Biochemist: A small, polar serine sits among leucines and phenylalanines on the helices of our target, the HTH-type transcriptional regulator YcgE from Bacillales.

The target sequence is MSRSNILNNLTEELRNNSTATIMFHQAIGTKLGLNPTDHKCLDVILRNQPLTAGRLSDLTGLTTGAITGVLDRLEKAGYVYRMKDPQDQRRVIIHIDQEKAEKDISPLFHLFGKEMSQMLSSYDDEDLQKILDFIKQCNGLLRDFTEQMIK

The starting minibinder, 90 residues long, is MDMFSRLLLFNALLFLMLLDKNAEEEGNEDRMDAARKGFILVQAVKDGNREKTEKYRREVQEIADNPGLSPETRRAAEDTLMVVDHVLAS

Co-folded model of the target and the binder:
């Protein structure tokens, strides 16, 4: 395979990866019965709990009104609950319902993690290091190019 | 920003950077323009810059809707909008 063909295939696979990622994200949301916004917020809460609604608004970029709607739907679905902050009763703290999350979410990530681990095990350490170095270099190029383009 | 959005924005920036390089080597100014406007749009979304997001989303949409541009140039704009619209979850 020529160098030109390899580079063209790489570009097309980046396109395919974007489409596959969107479809996967939507499929997870559908499996959980959540719209894309609610699913995005649940993911942020999972990683940052316990947190205030204000912090969730900051992390997601959504307005406080939108956050209230999201939290109402997530609470109705059983994924979160809200409590007053014991140290400041004007503040509401958001918690994950751990039992619901483990029942619904953990099996999906366990299965995906298992398949990912199996795929990665087919690479020796030298090849994994090359993949790691490639990603690190991409991160650097994106930072540098971004600074040049938005100035 | 959630993990899926970060991955989508990363992939879009890489794709647009490669597209810009390929278009420059071929002397294709239309694809260069699409790639560069797309890159600025995706970065504006990543940074939460509402003003630039609105401006460049409009400009990229104009490229996607322009029948006078090549299918490749229009596809680049369409792929950019697909990612941006999903990330904004509007």
């Amino acid at each position: 395979m020529s160098r030109s063909n390899i580079l063209n295939n790489l570009t097309e696979e980046l396109r395919n990866n974007s489409t596959a990622t969107i479809m996967f994200h939507q499929a997870i949301g559908t499996k959980l019965g959540l719209n894309p916004t609610d699913h995005k917020c649940l993911d942020v809460i999972l990683r940052n709990q316990p947190l205030t609604a204000g912090r969730l608004s900051d992390l997601t970029g959504l307005t406080t009104g939108a956050i209230t709607g999201v939290l109402d739907r997530l609470e109705k679905a059983g994924y979160v609950y809200r409590m007053k902050d014991p140290q400041d009763q004007r503040r509401v703290i958001i918690h994950i319902d751990q039992e619901k999350a483990e029942k619904d979410i953990s099996p999906l990530f366990h299965l995906f993690g298992k398949e990912m681990s199996q795929m990665l095990s087919s690479y020796d350490d030298e090849d994994l290091q090359k993949i790691l170095d490639f990603i690190k270099q991409c991160n650097g190029l994106l930072r540098d190019f971004t600074e040049q383009m938005i100035k | 920003m959630d993990m899926f959005s970060r991955l989508l924005l990363f992939n879009a920036l890489l794709f647009l950077m490669l597209l810009d390089k390929n278009a420059e080597e071929e002397g294709n100014e239309d694809r260069m323009d699409a790639a560069r406007k797309g890159f600025i749009l995706v970065q504006a979304v990543k940074d939460g810059n509402r003003e630039k997001t609105e401006k460049y989303r409009r400009e990229v949409q104009e490229i996607a809707d322009n029948p006078g541009l090549s299918p490749e140039t229009r596809r680049a704009a369409e792929d950019t909008l697909m990612v941006v619209d999903h990330v904004l979850a509007s």

Structural biologist: Every structure and effect here is a model's prediction, untested by experiment. The starting binder cannot be placed reliably on the target.

Biochemist: Does changing binder Asn11 to Gln and Asp20 to Ile, both in helix 1, leave binding unchanged?

Structural biologist: Neither original residue has dependable contacts. Predicted binding goes down. The mutant's placement is also uncertain, so contacts offer no explanation.

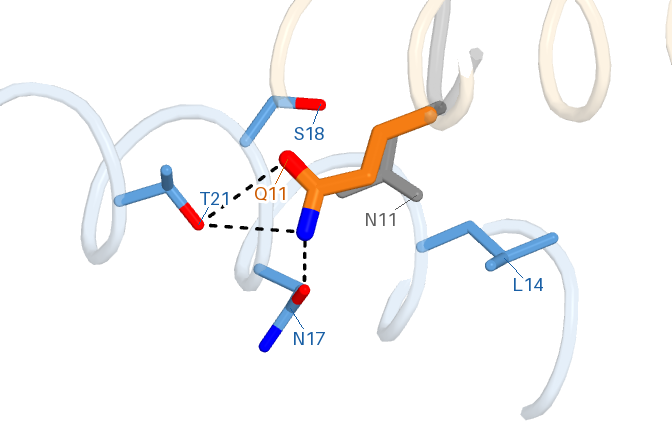
Asn11 to Gln near target Leu14, Asn17 and Ser18, with the old side chain gray, the new one orange and target residues blue. Only one of the repeated predictions is pictured each time, with dashes for its possible hydrogen bonds; the text goes by what most predictions agree on, which may be fewer bonds.

Biochemist: How do Asp2 to Asn and Phe15 to Trp affect recognition?

Structural biologist: Asp2, in a loop, and Phe15, in helix 1, have no assignable partners. Predicted recognition looks essentially the same. Asn2 grazes target His25 and Asp43, while Trp15 lies against target Leu14 and Arg15 and hydrogen-bonds to Ser18. These contacts bring no evident gain, and neither mutation is kept.

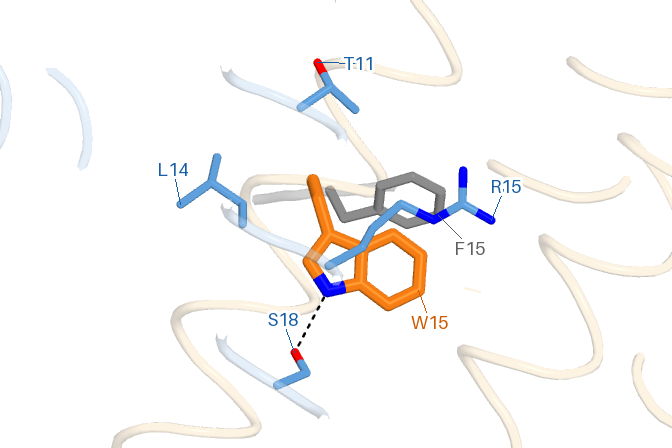
Phe15 to Trp beside target Leu14, Arg15 and Ser18.

Biochemist: Do Phe15 to Leu and Asn22 to Met make a better binder?

Structural biologist: Both helix 1 positions start without reliable contacts. Yes, the prediction is far better. Leu15 nestles against target Thr11, Leu14 and Arg15, while Met22 brushes Asn8 and Thr11. Leucine may fit better than a bulky ring, though the mutations' effects cannot be separated. This becomes the current lead.

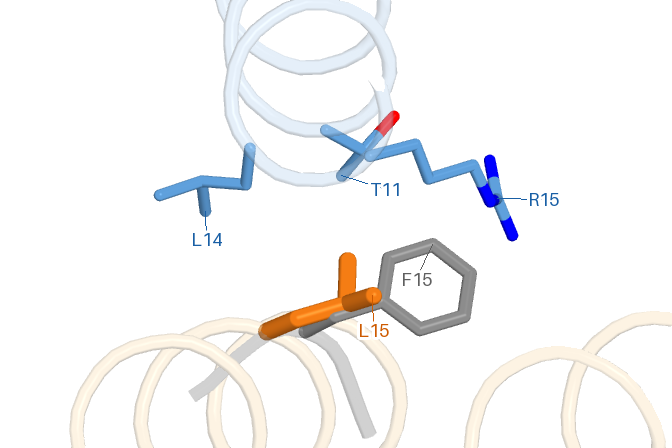
Phe15 to Leu beside target Thr11, Leu14 and Arg15.

Biochemist: What happens when the current lead carries Leu14 to Arg?

Structural biologist: This helix 1 leucine rests against the target's own Leu14 and Cys138. Predicted binding deteriorates sharply. No convincing arrangement remains, probably because burying a charge in that nonpolar patch is costly.

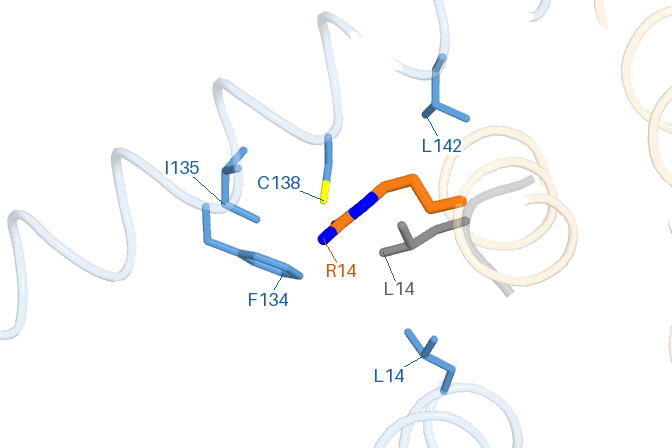
Leu14 to Arg, overlaid on the earlier pose, near target Leu14, Cys138 and Leu142.

Biochemist: Is binding unchanged by Leu7 to Trp and Leu13 to Arg?

Structural biologist: In helix 1, Leu7 just reaches target Thr21, and Leu13 contacts Leu142. Modelled binding goes up. Trp7 covers target Asn17 and Thr21 and hydrogen-bonds to Asn17, Arg13 retains Leu142, and binder Met17 gains Phe145. The indole's broad surface and NH plausibly help, but either mutation could contribute. Both join the current lead.

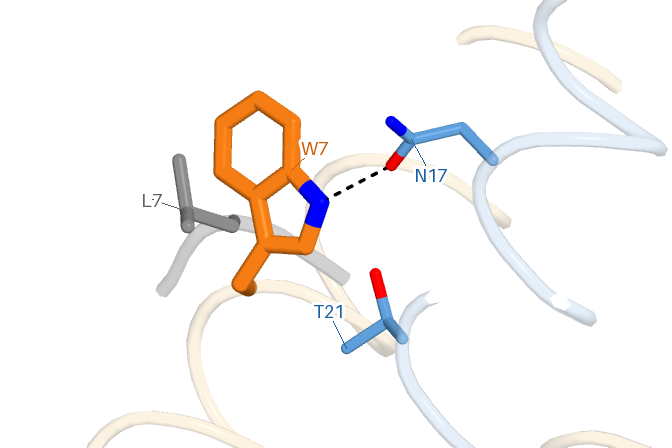
Leu7 to Trp beside target Asn17 and Thr21.

Biochemist: Could you help me understand how Phe10 to Glu and Arg36 to Glu affect recognition?

Structural biologist: Phe10 in helix 1 meets target Leu142, and Arg36 in helix 2 meets Met149. Predicted recognition suffers badly. The binder loses its defined placement, perhaps because carboxylates suit neither hydrophobic partner.

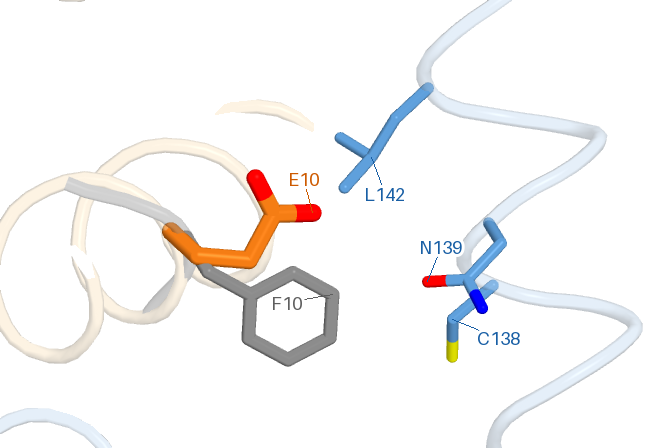
Phe10 to Glu, overlaid on the earlier pose, near target Cys138, Asn139 and Leu142.

Biochemist: Is the binder better with Leu18 to Pro and Arg75 to Met?

Structural biologist: Leu18 in helix 1 touches target Leu10 and Thr11. Arg75 in helix 4 forms a salt bridge with target Glu12 and lies against the like-charged Arg15. The mutant is predicted to be far worse. It has no reliable placement: proline may distort the helix, and methionine cannot form the salt bridge.

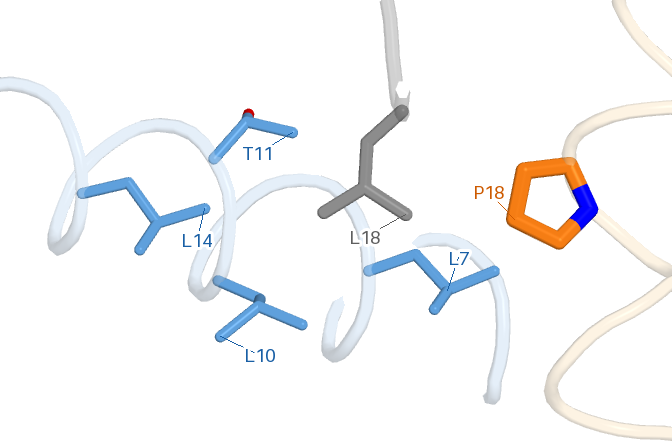
Leu18 to Pro, overlaid on the earlier pose, near target Leu10, Thr11 and Leu14.

Biochemist: What happens to binding with Asp2 to Asn alone?

Structural biologist: In the current lead, this loop aspartate sits against target Asp43, another negative charge. Predicted binding improves. Asn2 only skims target His25, Asp43 and Arg47, while binder Lys21 gains Phe145 and binder His86 gains His25. Relief of repulsion is the likely reason, a benefit not apparent alongside Trp15 in the poorly placed starting design. The current lead takes on Asn2.

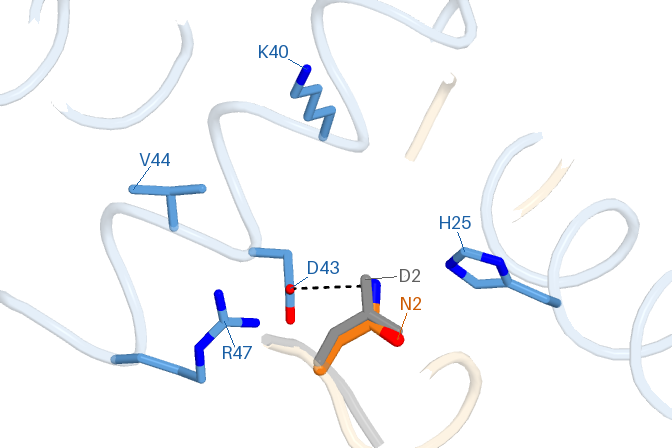
Asp2 to Asn near target His25, Asp43 and Arg47.

Biochemist: Do Leu18 to Tyr and Leu19 to Lys leave binding as it is?

Structural biologist: These helix 1 leucines contact target Leu10 and Thr11, respectively. No, computed binding drops steeply. The complex becomes uncertain, possibly because tyrosine crowds the site or lysine brings charge where a nonpolar group fits.

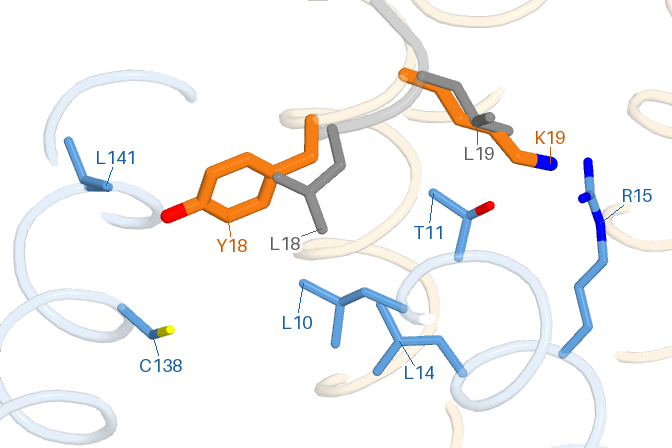
Leu18 to Tyr and Leu19 to Lys, overlaid on the earlier pose, near target Leu10, Thr11 and Leu14.

Biochemist: I wonder what Arg13 to Gln does to recognition.

Structural biologist: Arg13 now only grazes target Leu142. Predicted recognition suffers. Gln13 actually makes fuller contact with Leu142, but binder Lys21 loses target Phe145. The local contact doesn't explain the decline, so the effect may be indirect.

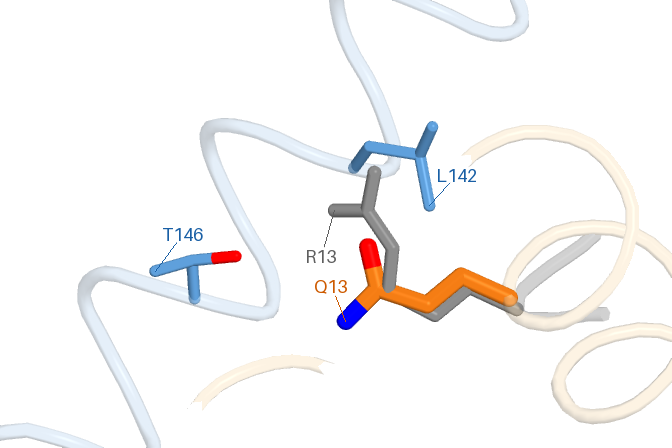
Arg13 to Gln beside target Leu142 and Thr146.

Biochemist: Does Asn11 to Arg make this a better binder?

Structural biologist: Asn11 hydrogen-bonds to target Ser18 and the backbone of target Leu14. No, the prediction is much worse. No dependable pose survives, suggesting that arginine is too long for this snug polar spot.

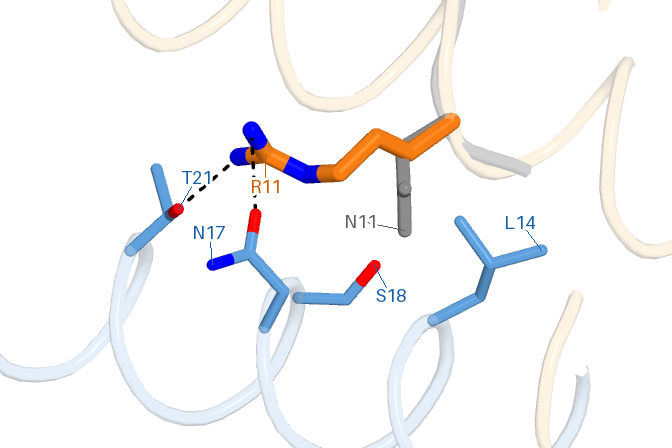
Asn11 to Arg near target Leu14, Asn17 and Ser18.

Biochemist: What becomes of binding with Phe4 to Gly?

Structural biologist: Phe4, early in helix 1, sits among target Thr21, Phe24, His25, Ile28 and Phe109. Binding is expected to deteriorate greatly. Gly4 scarcely reaches Thr21 and His25, and binder His86 loses its packing against His25 and Gln26. Removing the ring probably empties a pocket and may loosen the helix.

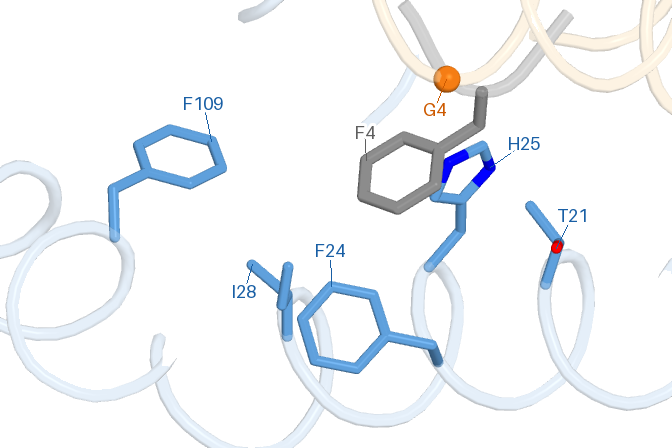
Phe4 to Gly among target Thr21, Phe24, His25, Ile28 and Phe109.

Biochemist: Does Arg13 to Gln with Met17 to Tyr leave binding unchanged?

Structural biologist: Arg13 brushes target Leu142, and Met17, a helical turn along, contacts Leu141, Leu142 and Phe145. Yes, predicted binding is about the same. Gln13 meets Leu142, and Tyr17 keeps Leu141 and Phe145. Binder Phe10 gains Cys138, while Lys21 loses Phe145. Since Gln13 alone is unfavorable, tyrosine may compensate, but the current lead stays.

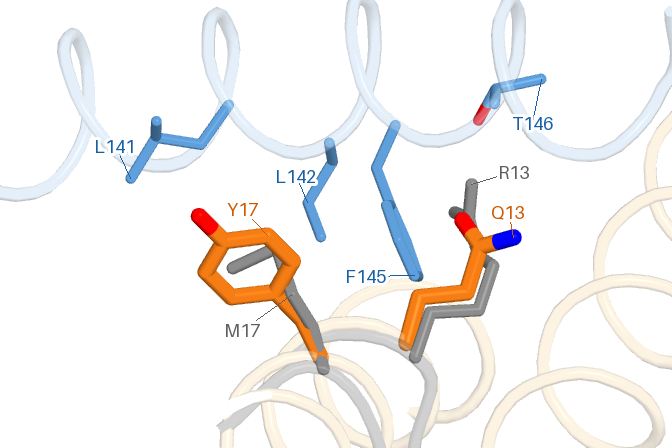
Met17 to Tyr and Arg13 to Gln beside target Leu141, Leu142 and Phe145.

Biochemist: How well is the target recognised with Asn11 to Ser and Leu19 to Ser?

Structural biologist: Asn11 links target Ser18 and the Leu14 backbone, while Leu19 leans on target Thr11. Modelled recognition suffers. Ser11 keeps only the Ser18 bond, Ser19 has no consistent partner, and binder Lys21 loses Phe145. Either serine may simply be too short.

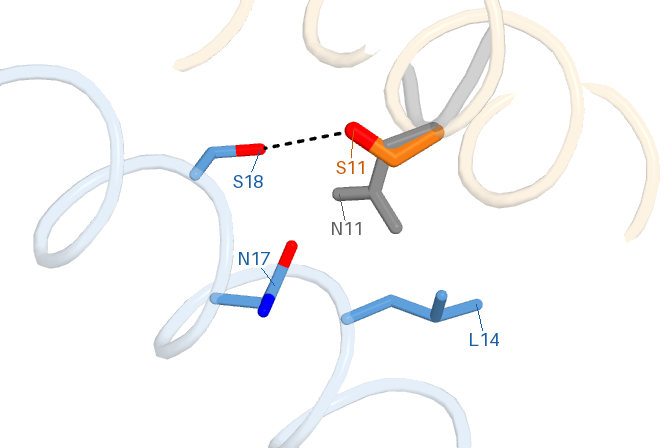
Asn11 to Ser near target Leu14, Asn17 and Ser18.

Biochemist: Do Leu8 to Met and Asn11 to Glu improve the binder?

Structural biologist: Leu8 in helix 1 covers target Ser18, Thr21 and Ile22, beside Asn11's hydrogen bonds. No, it is predicted to be far worse. Met8 loses Ser18. Glu11 contacts target Leu14 and Asn17 and bonds to Ser18's side chain and backbone, but the Leu14 backbone bond disappears. Binder Trp7 and Leu19 lose packing against Asn17 and Thr11, though Phe10 gains Cys138. Burying a carboxylate, which cannot donate a hydrogen bond, may be part of the cost.

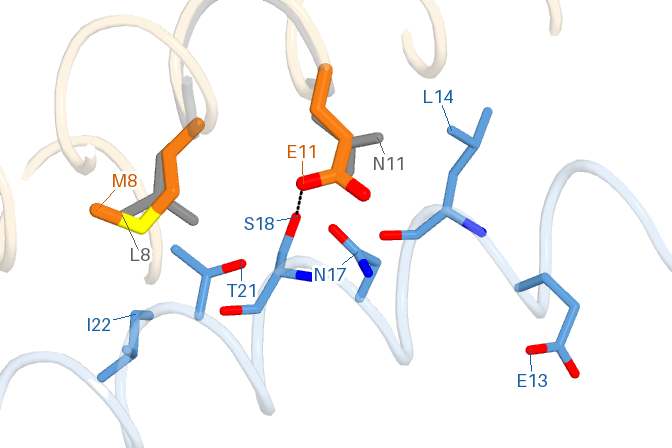
Asn11 to Glu and Leu8 to Met near target Leu14, Asn17, Ser18 and Ile22.

Biochemist: What happens when the binder carries Leu8 to Asn and Asn11 to Thr?

Structural biologist: Both original residues meet target Ser18, with Leu8 also reaching Thr21 and Ile22, and Asn11 the Leu14 backbone. Predicted binding deteriorates. Asn8 retains only Thr21. Thr11 touches Leu14 and bonds to Ser18 but misses the backbone bond. Binder Lys21 loses Phe145 and His86 loses Gln26, while Phe10 gains Cys138. Reduced nonpolar contact and the missing bond may both matter.

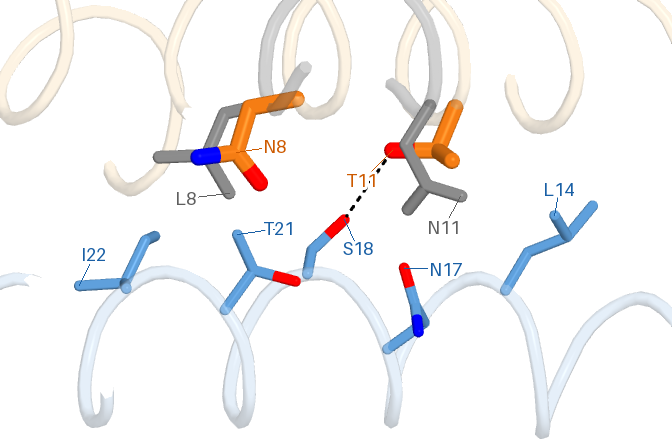
Leu8 to Asn and Asn11 to Thr near target Leu14, Ser18, Thr21 and Ile22.

Biochemist: Which design ranks highest overall?

Structural biologist: The one combining Asp2 to Asn, Leu7 to Trp, Leu13 to Arg, Phe15 to Leu and Asn22 to Met. It has a confidently modelled interface and is predicted to bind far better than the start.

Its sequence is MNMFSRWLLFNARLLLMLLDKMAEEEGNEDRMDAARKGFILVQAVKDGNREKTEKYRREVQEIADNPGLSPETRRAAEDTLMVVDHVLAS

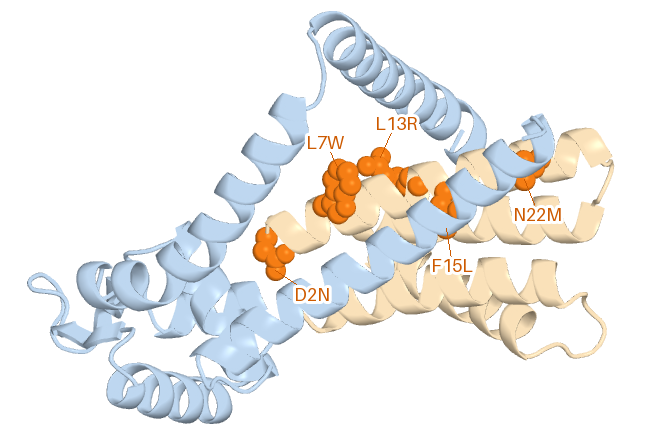
The whole complex, with the target pale blue, the binder pale orange and side chains that differ from the start as orange spheres.

Biochemist: So what does this target want from a binder?

Structural biologist: The predictions favor a largely hydrophobic helix 1 with a polar center. Single mutations support an aromatic ring at binder position 4, leucine at 14 and asparagine at 11, whose short amide reaches both target Ser18 and the Leu14 backbone. They also favor neutral Asn2 near target Asp43, and arginine over glutamine at 13.

Paired mutations point less directly to Trp7, Phe10 and leucines at 8, 15, 18 and 19. Other helices complete the modelled interface: binder Phe39 and Gln43 lie around target Thr146, Arg75 and Asp79 pair with target Glu12 and Arg15, and His86 bonds to target His25.

The predictions argue against charge in the hydrophobic patches, an acid beside target Asp43, a long charged residue at 11, proline within helix 1, and removing the ring at position 4.